Side-chain edits in a nanobody directed at a Micromonospora L,D-transpeptidase domain protein

Target, an L,D-TPase catalytic domain-containing protein from Micromonospora: MKPTKAAQLTSLPAGTAQVVIVTGEGWRTTHATLETYDRAGDHWRPALPPLPARIGADGFSDRHVEGVPTTPTGVYAIGPTVYGIAADPGVRHPYHRVAVGDWWNAEPDSPHYNSFQRSAEPLGGQSEALWREDPAYTHFAVITYNMPPTVPVPVAHAGSGIFLHQFSRTEGNPTAGCVSLSHEHLVAVLTWLDPEAAPHIVLSPAERLDRY

Starting nanobody (VHH): QVQLVESGGGLVQAGGSLRLSCAASGRTSSINTMGWFRQAPGKEREFVAAIMFSRDKAYYADSVKGRFTISRDNAKNTVYLQMNSLKPEDTAVYYCAALTSKRPSFPFETRYSYWGQGTQVTVSS

The site consists mostly of loops. The binder's CDR2 meets target Asp58, while CDR3 lies across target Gly67 to Pro69 and reaches Gln126 and the acidic Glu66, Glu128 and Glu133. Residues are numbered sequentially along each chain, not by an antibody scheme. All structures and effects described here are model predictions, plausible but untested by experiment. Each variant is built on and compared with the reference, the best design so far, and edited residues always belong to the binder.

(1) The first variant has isoleucine in place of Thr100, a CDR3 residue with no steady target contact. The edit is predicted to be strongly deleterious, and the reference is unchanged. No reliable bound arrangement emerges, a result the contacts do not explain.

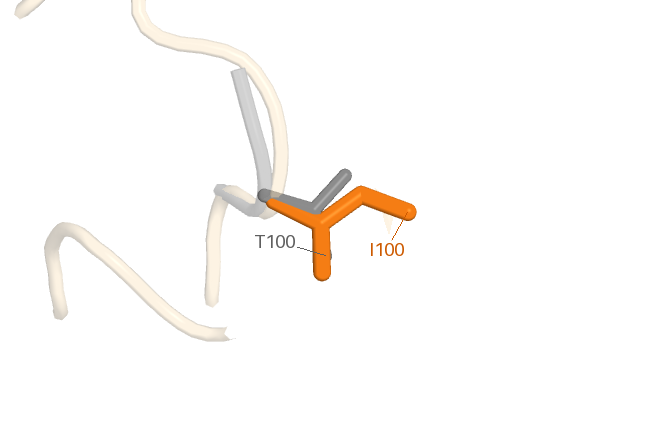
Isoleucine in place of Thr100, overlaid on the reference pose with no target residue near enough to draw; close-ups show old side chains in gray, new ones in orange and target residues in blue. In every panel, a dashed line is a polar contact in that particular model; the text goes by what most predictions agree on, which may be fewer bonds.

(2) Asparagine is put in place of CDR3 Ser101, which hydrogen-bonds to target Gln126. This variant is predicted to bind more tightly and becomes the reference. Asn101 rests against Gln126 and hydrogen-bonds to the backbone of target Gly125, probably because its longer amide side chain reaches farther than a serine hydroxyl.

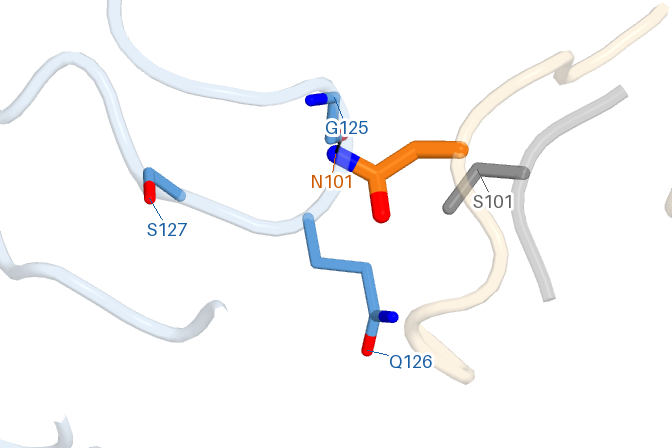
Asparagine in place of Ser101, with target Gly125, Gln126 and Ser127.

(3) This variant has valine in place of both Met52 (CDR2) and Arg103 (CDR3), and tryptophan in place of Phe108 (CDR3). On the target, Met52 grazes Gly67, Arg103 forms salt bridges with Glu66 and Glu128 and hydrogen-bonds to Ser160, and Phe108 lies against Ala136 and His165. The predicted effect is strongly negative, and the edits are dropped. The model cannot place the binder with confidence. Removing a positive charge from between the glutamates is a plausible cause, though no edit is isolated.

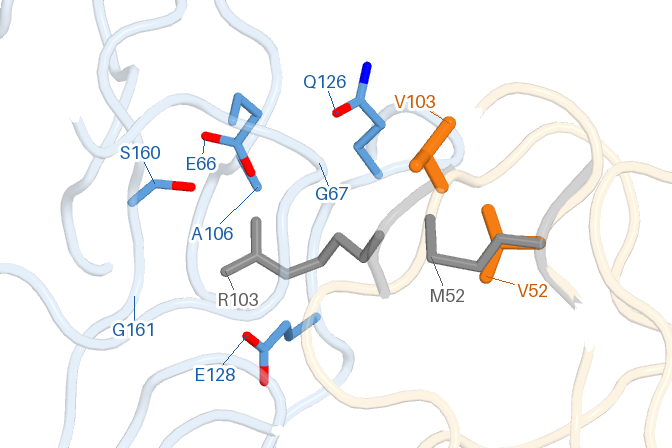
Valine in place of Arg103 and Met52, overlaid on the reference pose near target Glu66, Gly67, Glu128 and Ser160.

(4) Arginine goes in place of Lys57 (CDR2), with threonine in place of Ser105 and asparagine in place of Arg111 (both CDR3). Lys57 pairs with target Asp58, Ser105 brushes target Ala176, and Arg111 forms salt bridges with target Glu128 and Glu133 and a hydrogen bond with Tyr137. The combination is expected to hurt badly and is not kept. Its position on the target is uncertain. Short, neutral asparagine may be a poor substitute for Arg111, but either other edit could contribute.

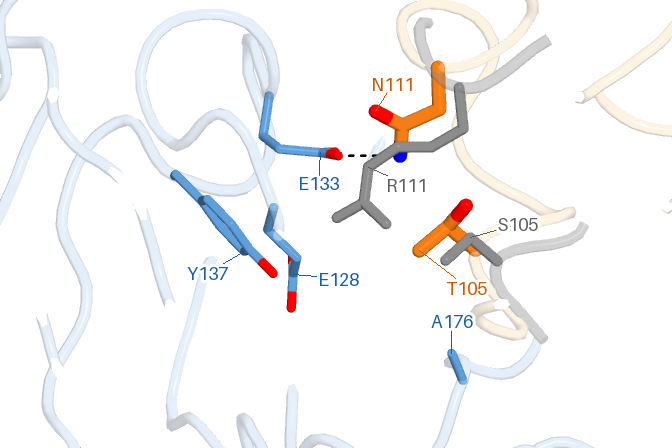
Asparagine in place of Arg111 and threonine in place of Ser105, with target Glu128, Glu133, Tyr137 and Ala176.

(5) The edit is isoleucine in place of CDR3 Pro104, which sits against target Gly67, Val68 and Pro69. The variant is predicted to bind far worse, so the reference stands. No dependable pose is found, perhaps because a bulky, branched side chain cannot fit so close to this target loop.

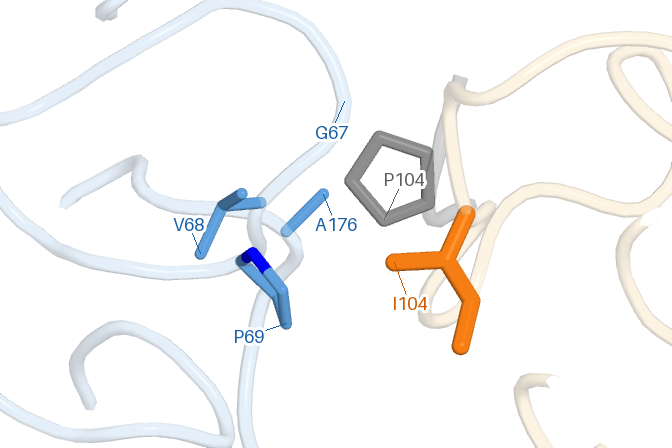
Isoleucine in place of Pro104, with target Gly67, Val68, Pro69 and Ala176.

(6) Glycine is introduced in place of Ser105, whose only contact is a light one with target Ala176. The edit is predicted to be highly deleterious and is discarded. The binder shifts, leaving Gly105 just within reach of target Ser168, Asn173 and Pro174. Some packing is gained elsewhere, but binder Asp62 loses target His31 and Arg54, and Arg103 loses its salt bridge to target Glu66. Glycine may make CDR3 too flexible to hold its position.

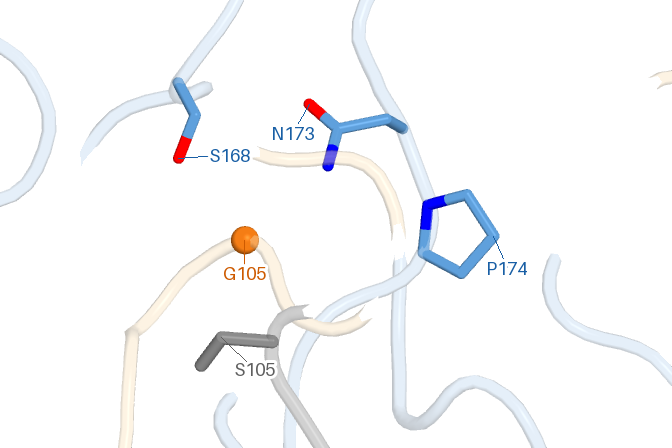
Glycine in place of Ser105, with the reference binder overlaid on the new pose near target Ser168, Asn173 and Pro174.

(7) CDR3 receives alanine in place of Pro104, leucine in place of Ser105 and phenylalanine in place of Pro107. Pro104 lies on target Gly67 to Pro69, while Ser105 only skims target Ala176, and Pro107 target Asn173 and Pro174. The predicted effect is positive, and this variant becomes the reference. Phe107 packs against target Ala57, Asn173, Pro174 and Thr175, Ala104 keeps target Pro69, and Leu105 still just reaches Ala176. Binder Asn101 and Lys102 gain hydrogen bonds to target Gln126. The aromatic ring may cover surface that proline leaves open, although the credit cannot be divided among the edits.

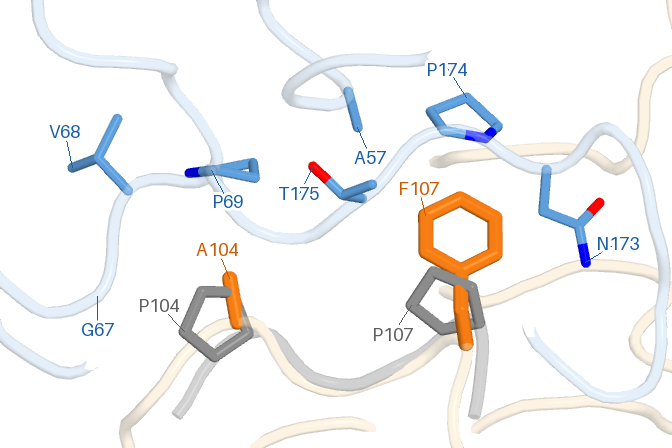
Alanine in place of Pro104 and phenylalanine in place of Pro107, with target Ala57, Gly67 to Pro69 and Asn173 to Thr175.

(8) This variant carries valine in place of Arg111, which packs against and forms salt bridges with target Glu128 and Glu133. It is predicted to bind much more weakly and is set aside. The model settles on no convincing complex. A short, branched hydrocarbon probably suits these polar surroundings poorly.

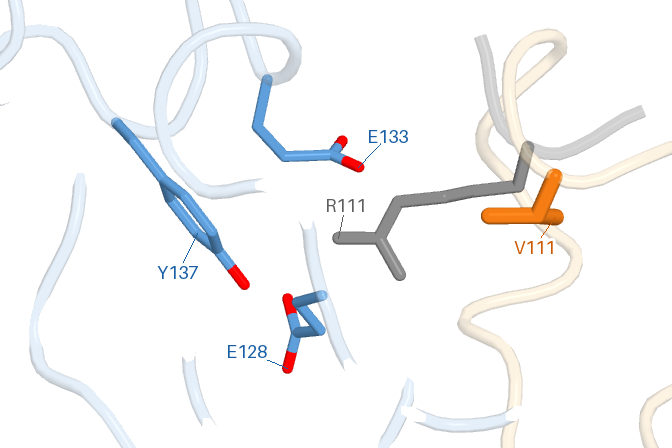
Valine in place of Arg111, with target Glu128, Glu133 and Tyr137.

(9) The edits, all in CDR3, are isoleucine in place of both Thr100 and Phe106, and alanine in place of Arg111. Thr100 has no lasting contact, Phe106 rests on target Pro69, and Arg111 pairs with target Glu128 and Glu133. Together they are expected to hurt, and the reference is retained. None of the new side chains holds a steady contact, and binder Asn101 loses its hydrogen bonds to the backbone of target Gly125 and Gln126. These polar losses may account for the decline. A pose nevertheless survives, so neither Ile100 nor the absence of Arg111 always prevents one.

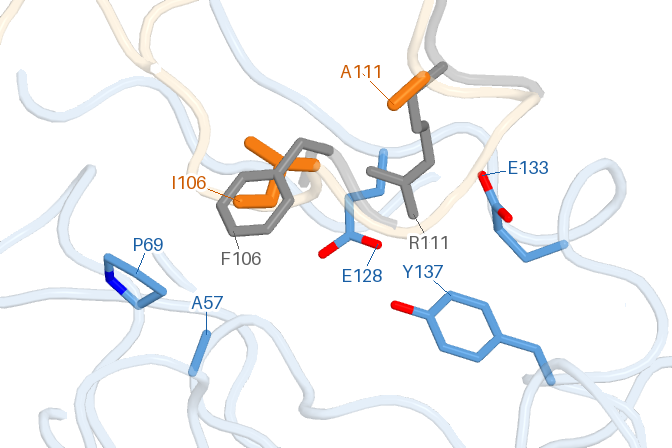
Alanine in place of Arg111 and isoleucine in place of Phe106, with target Pro69, Glu128, Glu133 and Tyr137.

(10) CDR2 takes isoleucine in place of Arg55 and phenylalanine in place of Tyr59, and CDR3 takes leucine in place of Arg103. Arg55 forms a salt bridge and Tyr59 a hydrogen bond with target Asp58, while Arg103 bridges target Glu66 and Glu128. The predicted effect is severely negative, and nothing is carried forward. The binder has no well-defined placement. Each edit removes a polar partner from a target carboxylate, which is the likely shared cost.

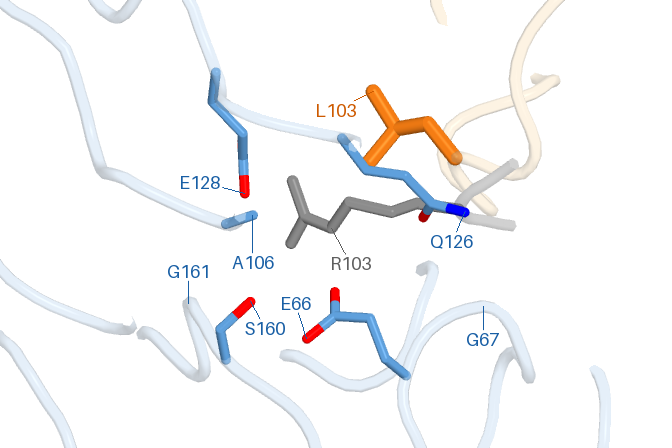
Leucine in place of Arg103, with target Glu66, Gln126, Glu128 and Ser160.

(11) Within CDR3, serine goes in place of both Leu99 and Asn101, and isoleucine in place of Phe106. Leu99 has no steady contact, Asn101 hydrogen-bonds to the backbone of target Gly125 and Gln126, and Phe106 touches target Pro69. The set is predicted to be beneficial and becomes the reference. The restored Ser101 hydrogen-bonds to Gln126, whereas Ser99 and Ile106 make no lasting contact. Binder Ala104 gains packing on target Val68, and Leu105 on target Glu128. Arg111 gives up its salt bridges and instead hydrogen-bonds to the backbone of target Gly125 to Ser127. CDR3 may have settled into a better fit, but the contacts do not single out an edit.

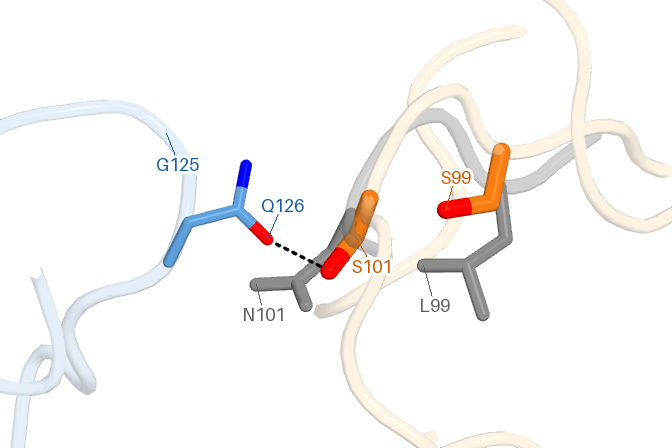
Serine in place of Asn101 and Leu99, with target Gly125 and Gln126.

(12) This variant has tyrosine in place of both Arg55 and Arg103, and tryptophan in place of Tyr59. Arg55 and Tyr59 engage target Asp58, and Arg103 engages target Glu66, Gln126, Glu128 and Ser160. It is predicted to bind far more weakly, leaving the reference as it is. No trustworthy pose results. These aromatic side chains can donate hydrogen bonds, but their bulk and lack of charge probably suit the acidic patches poorly.

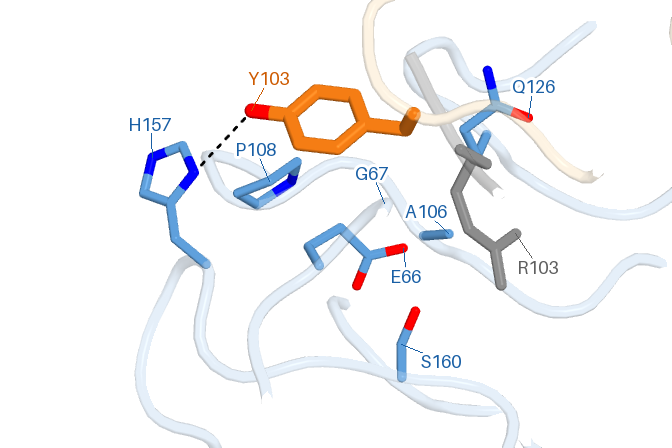
Tyrosine in place of Arg103, with target Glu66, Gln126, His157 and Ser160.

(13) Tyrosine is put in place of Met52, and lysine in place of both Phe108 and Thr110 in CDR3. On the target, Met52 grazes Gly67, Phe108 packs against Glu133, Ala136 and Tyr137, and Thr110 touches Arg132 and hydrogen-bonds to Glu133. The edits are expected to hurt greatly and are not adopted. The bound arrangement is unresolved. Possible causes include lost aromatic packing, repulsion between Lys110 and target Arg132, and crowding by Tyr52.

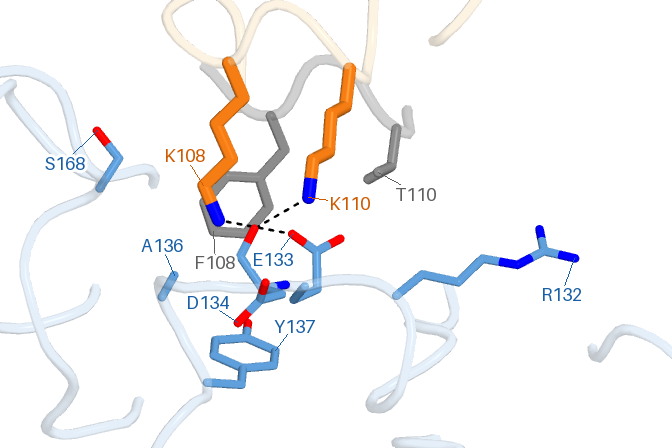
Lysine in place of Phe108 and Thr110, with target Arg132, Glu133, Ala136 and Tyr137.

(14) The edits are isoleucine in place of Ser99, proline in place of Ala104 and serine in place of Leu105. Ser99 has no steady contact, Ala104 lies on target Gly67 to Pro69, and Leu105 on target Glu128 and Ala176. The variant is predicted to bind much worse and is dropped. Ile99 makes no stable contact, Pro104 meets target Gly67, Pro69 and Ala176, and Ser105 only brushes Ala176. Binder Arg103 loses its packing on target Glu66 and Ala106 and its hydrogen bond to the Ser160 backbone. Residues 104 and 105 may therefore help position Arg103, though Ile99 could also be responsible.

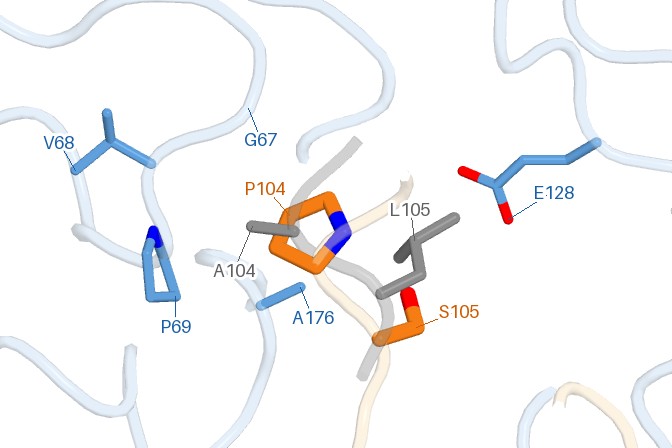
Proline in place of Ala104 and serine in place of Leu105, with target Gly67 to Pro69, Glu128 and Ala176.

(15) This variant has valine in place of Ala104, leucine in place of Phe108 and lysine in place of Arg111. On the target, Ala104 contacts Gly67 to Pro69, Phe108 contacts Glu133, Ala136 and Tyr137, and Arg111 bonds to the backbone of Gly125 to Ser127. The combination is predicted to be strongly deleterious, and the reference holds. The pose shifts: Val104 has no steady contact, Leu108 moves to target Ser168, and Lys111 forms a salt bridge with target Glu133. Binder Ser101 also loses its hydrogen bond to target Gln126. As in variant 5, a branched residue at 104 may fit poorly, though here it is not isolated.

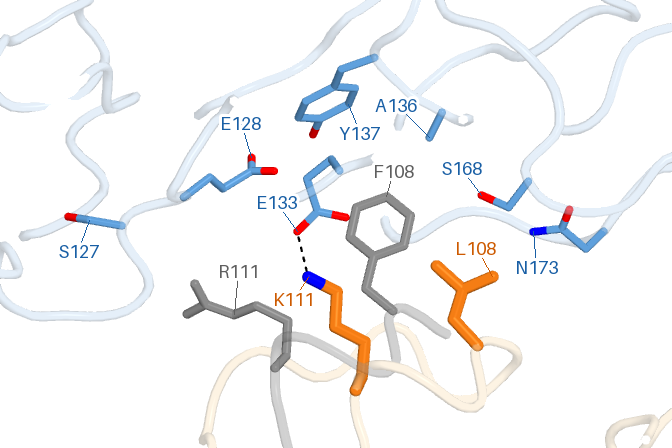
Leucine in place of Phe108 and lysine in place of Arg111, with target Ser127, Glu133, Ala136, Tyr137 and Ser168.

The best design overall is variant 11, which has a confidently modelled interface and is predicted to bind far better than the start. It differs from the start by Ser99, Ala104, Leu105, Ile106 and Phe107.

Final sequence: QVQLVESGGGLVQAGGSLRLSCAASGRTSSINTMGWFRQAPGKEREFVAAIMFSRDKAYYADSVKGRFTISRDNAKNTVYLQMNSLKPEDTAVYYCAASTSKRALIFFETRYSYWGQGTQVTVSS

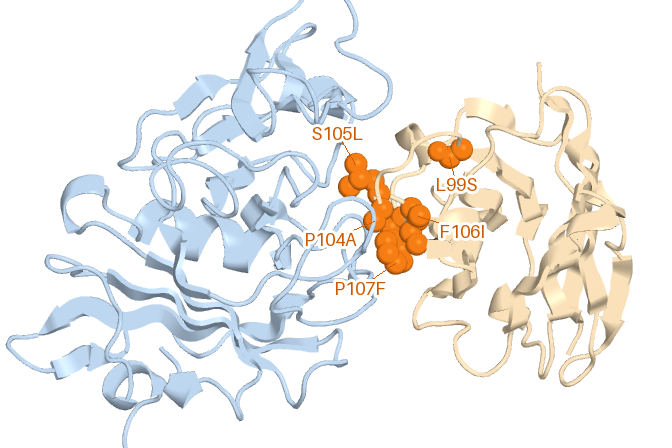
The final complex, with the target in pale blue, the binder in pale orange and side chains that differ from the start as orange spheres.

The predictions favor a binder that meets this target's carboxylates with positive charges and hydrogen-bond donors: Arg103 for target Glu66 and Glu128, and Arg55, Lys57 and Tyr59 for target Asp58. These positions are edited only in combinations, so their individual weights are uncertain. Serine or asparagine at binder position 101 suits the target loop around Gln126, and Arg111 can serve either that loop's backbone or the nearby glutamates.

The favored packing combines a small residue at binder position 104 against target Gly67 to Pro69, Leu105 against target Glu128 and Ala176, Phe107 against target Ala57 and Asn173 to Thr175, and Phe108 against target Ala136 and Tyr137. The predictions argue most directly against isoleucine at 104, glycine at 105, valine at 111 and, at least in the starting design, isoleucine at 100. With less certainty, they also discourage removing the arginines at 55 and 103 or putting lysines at 108 and 110.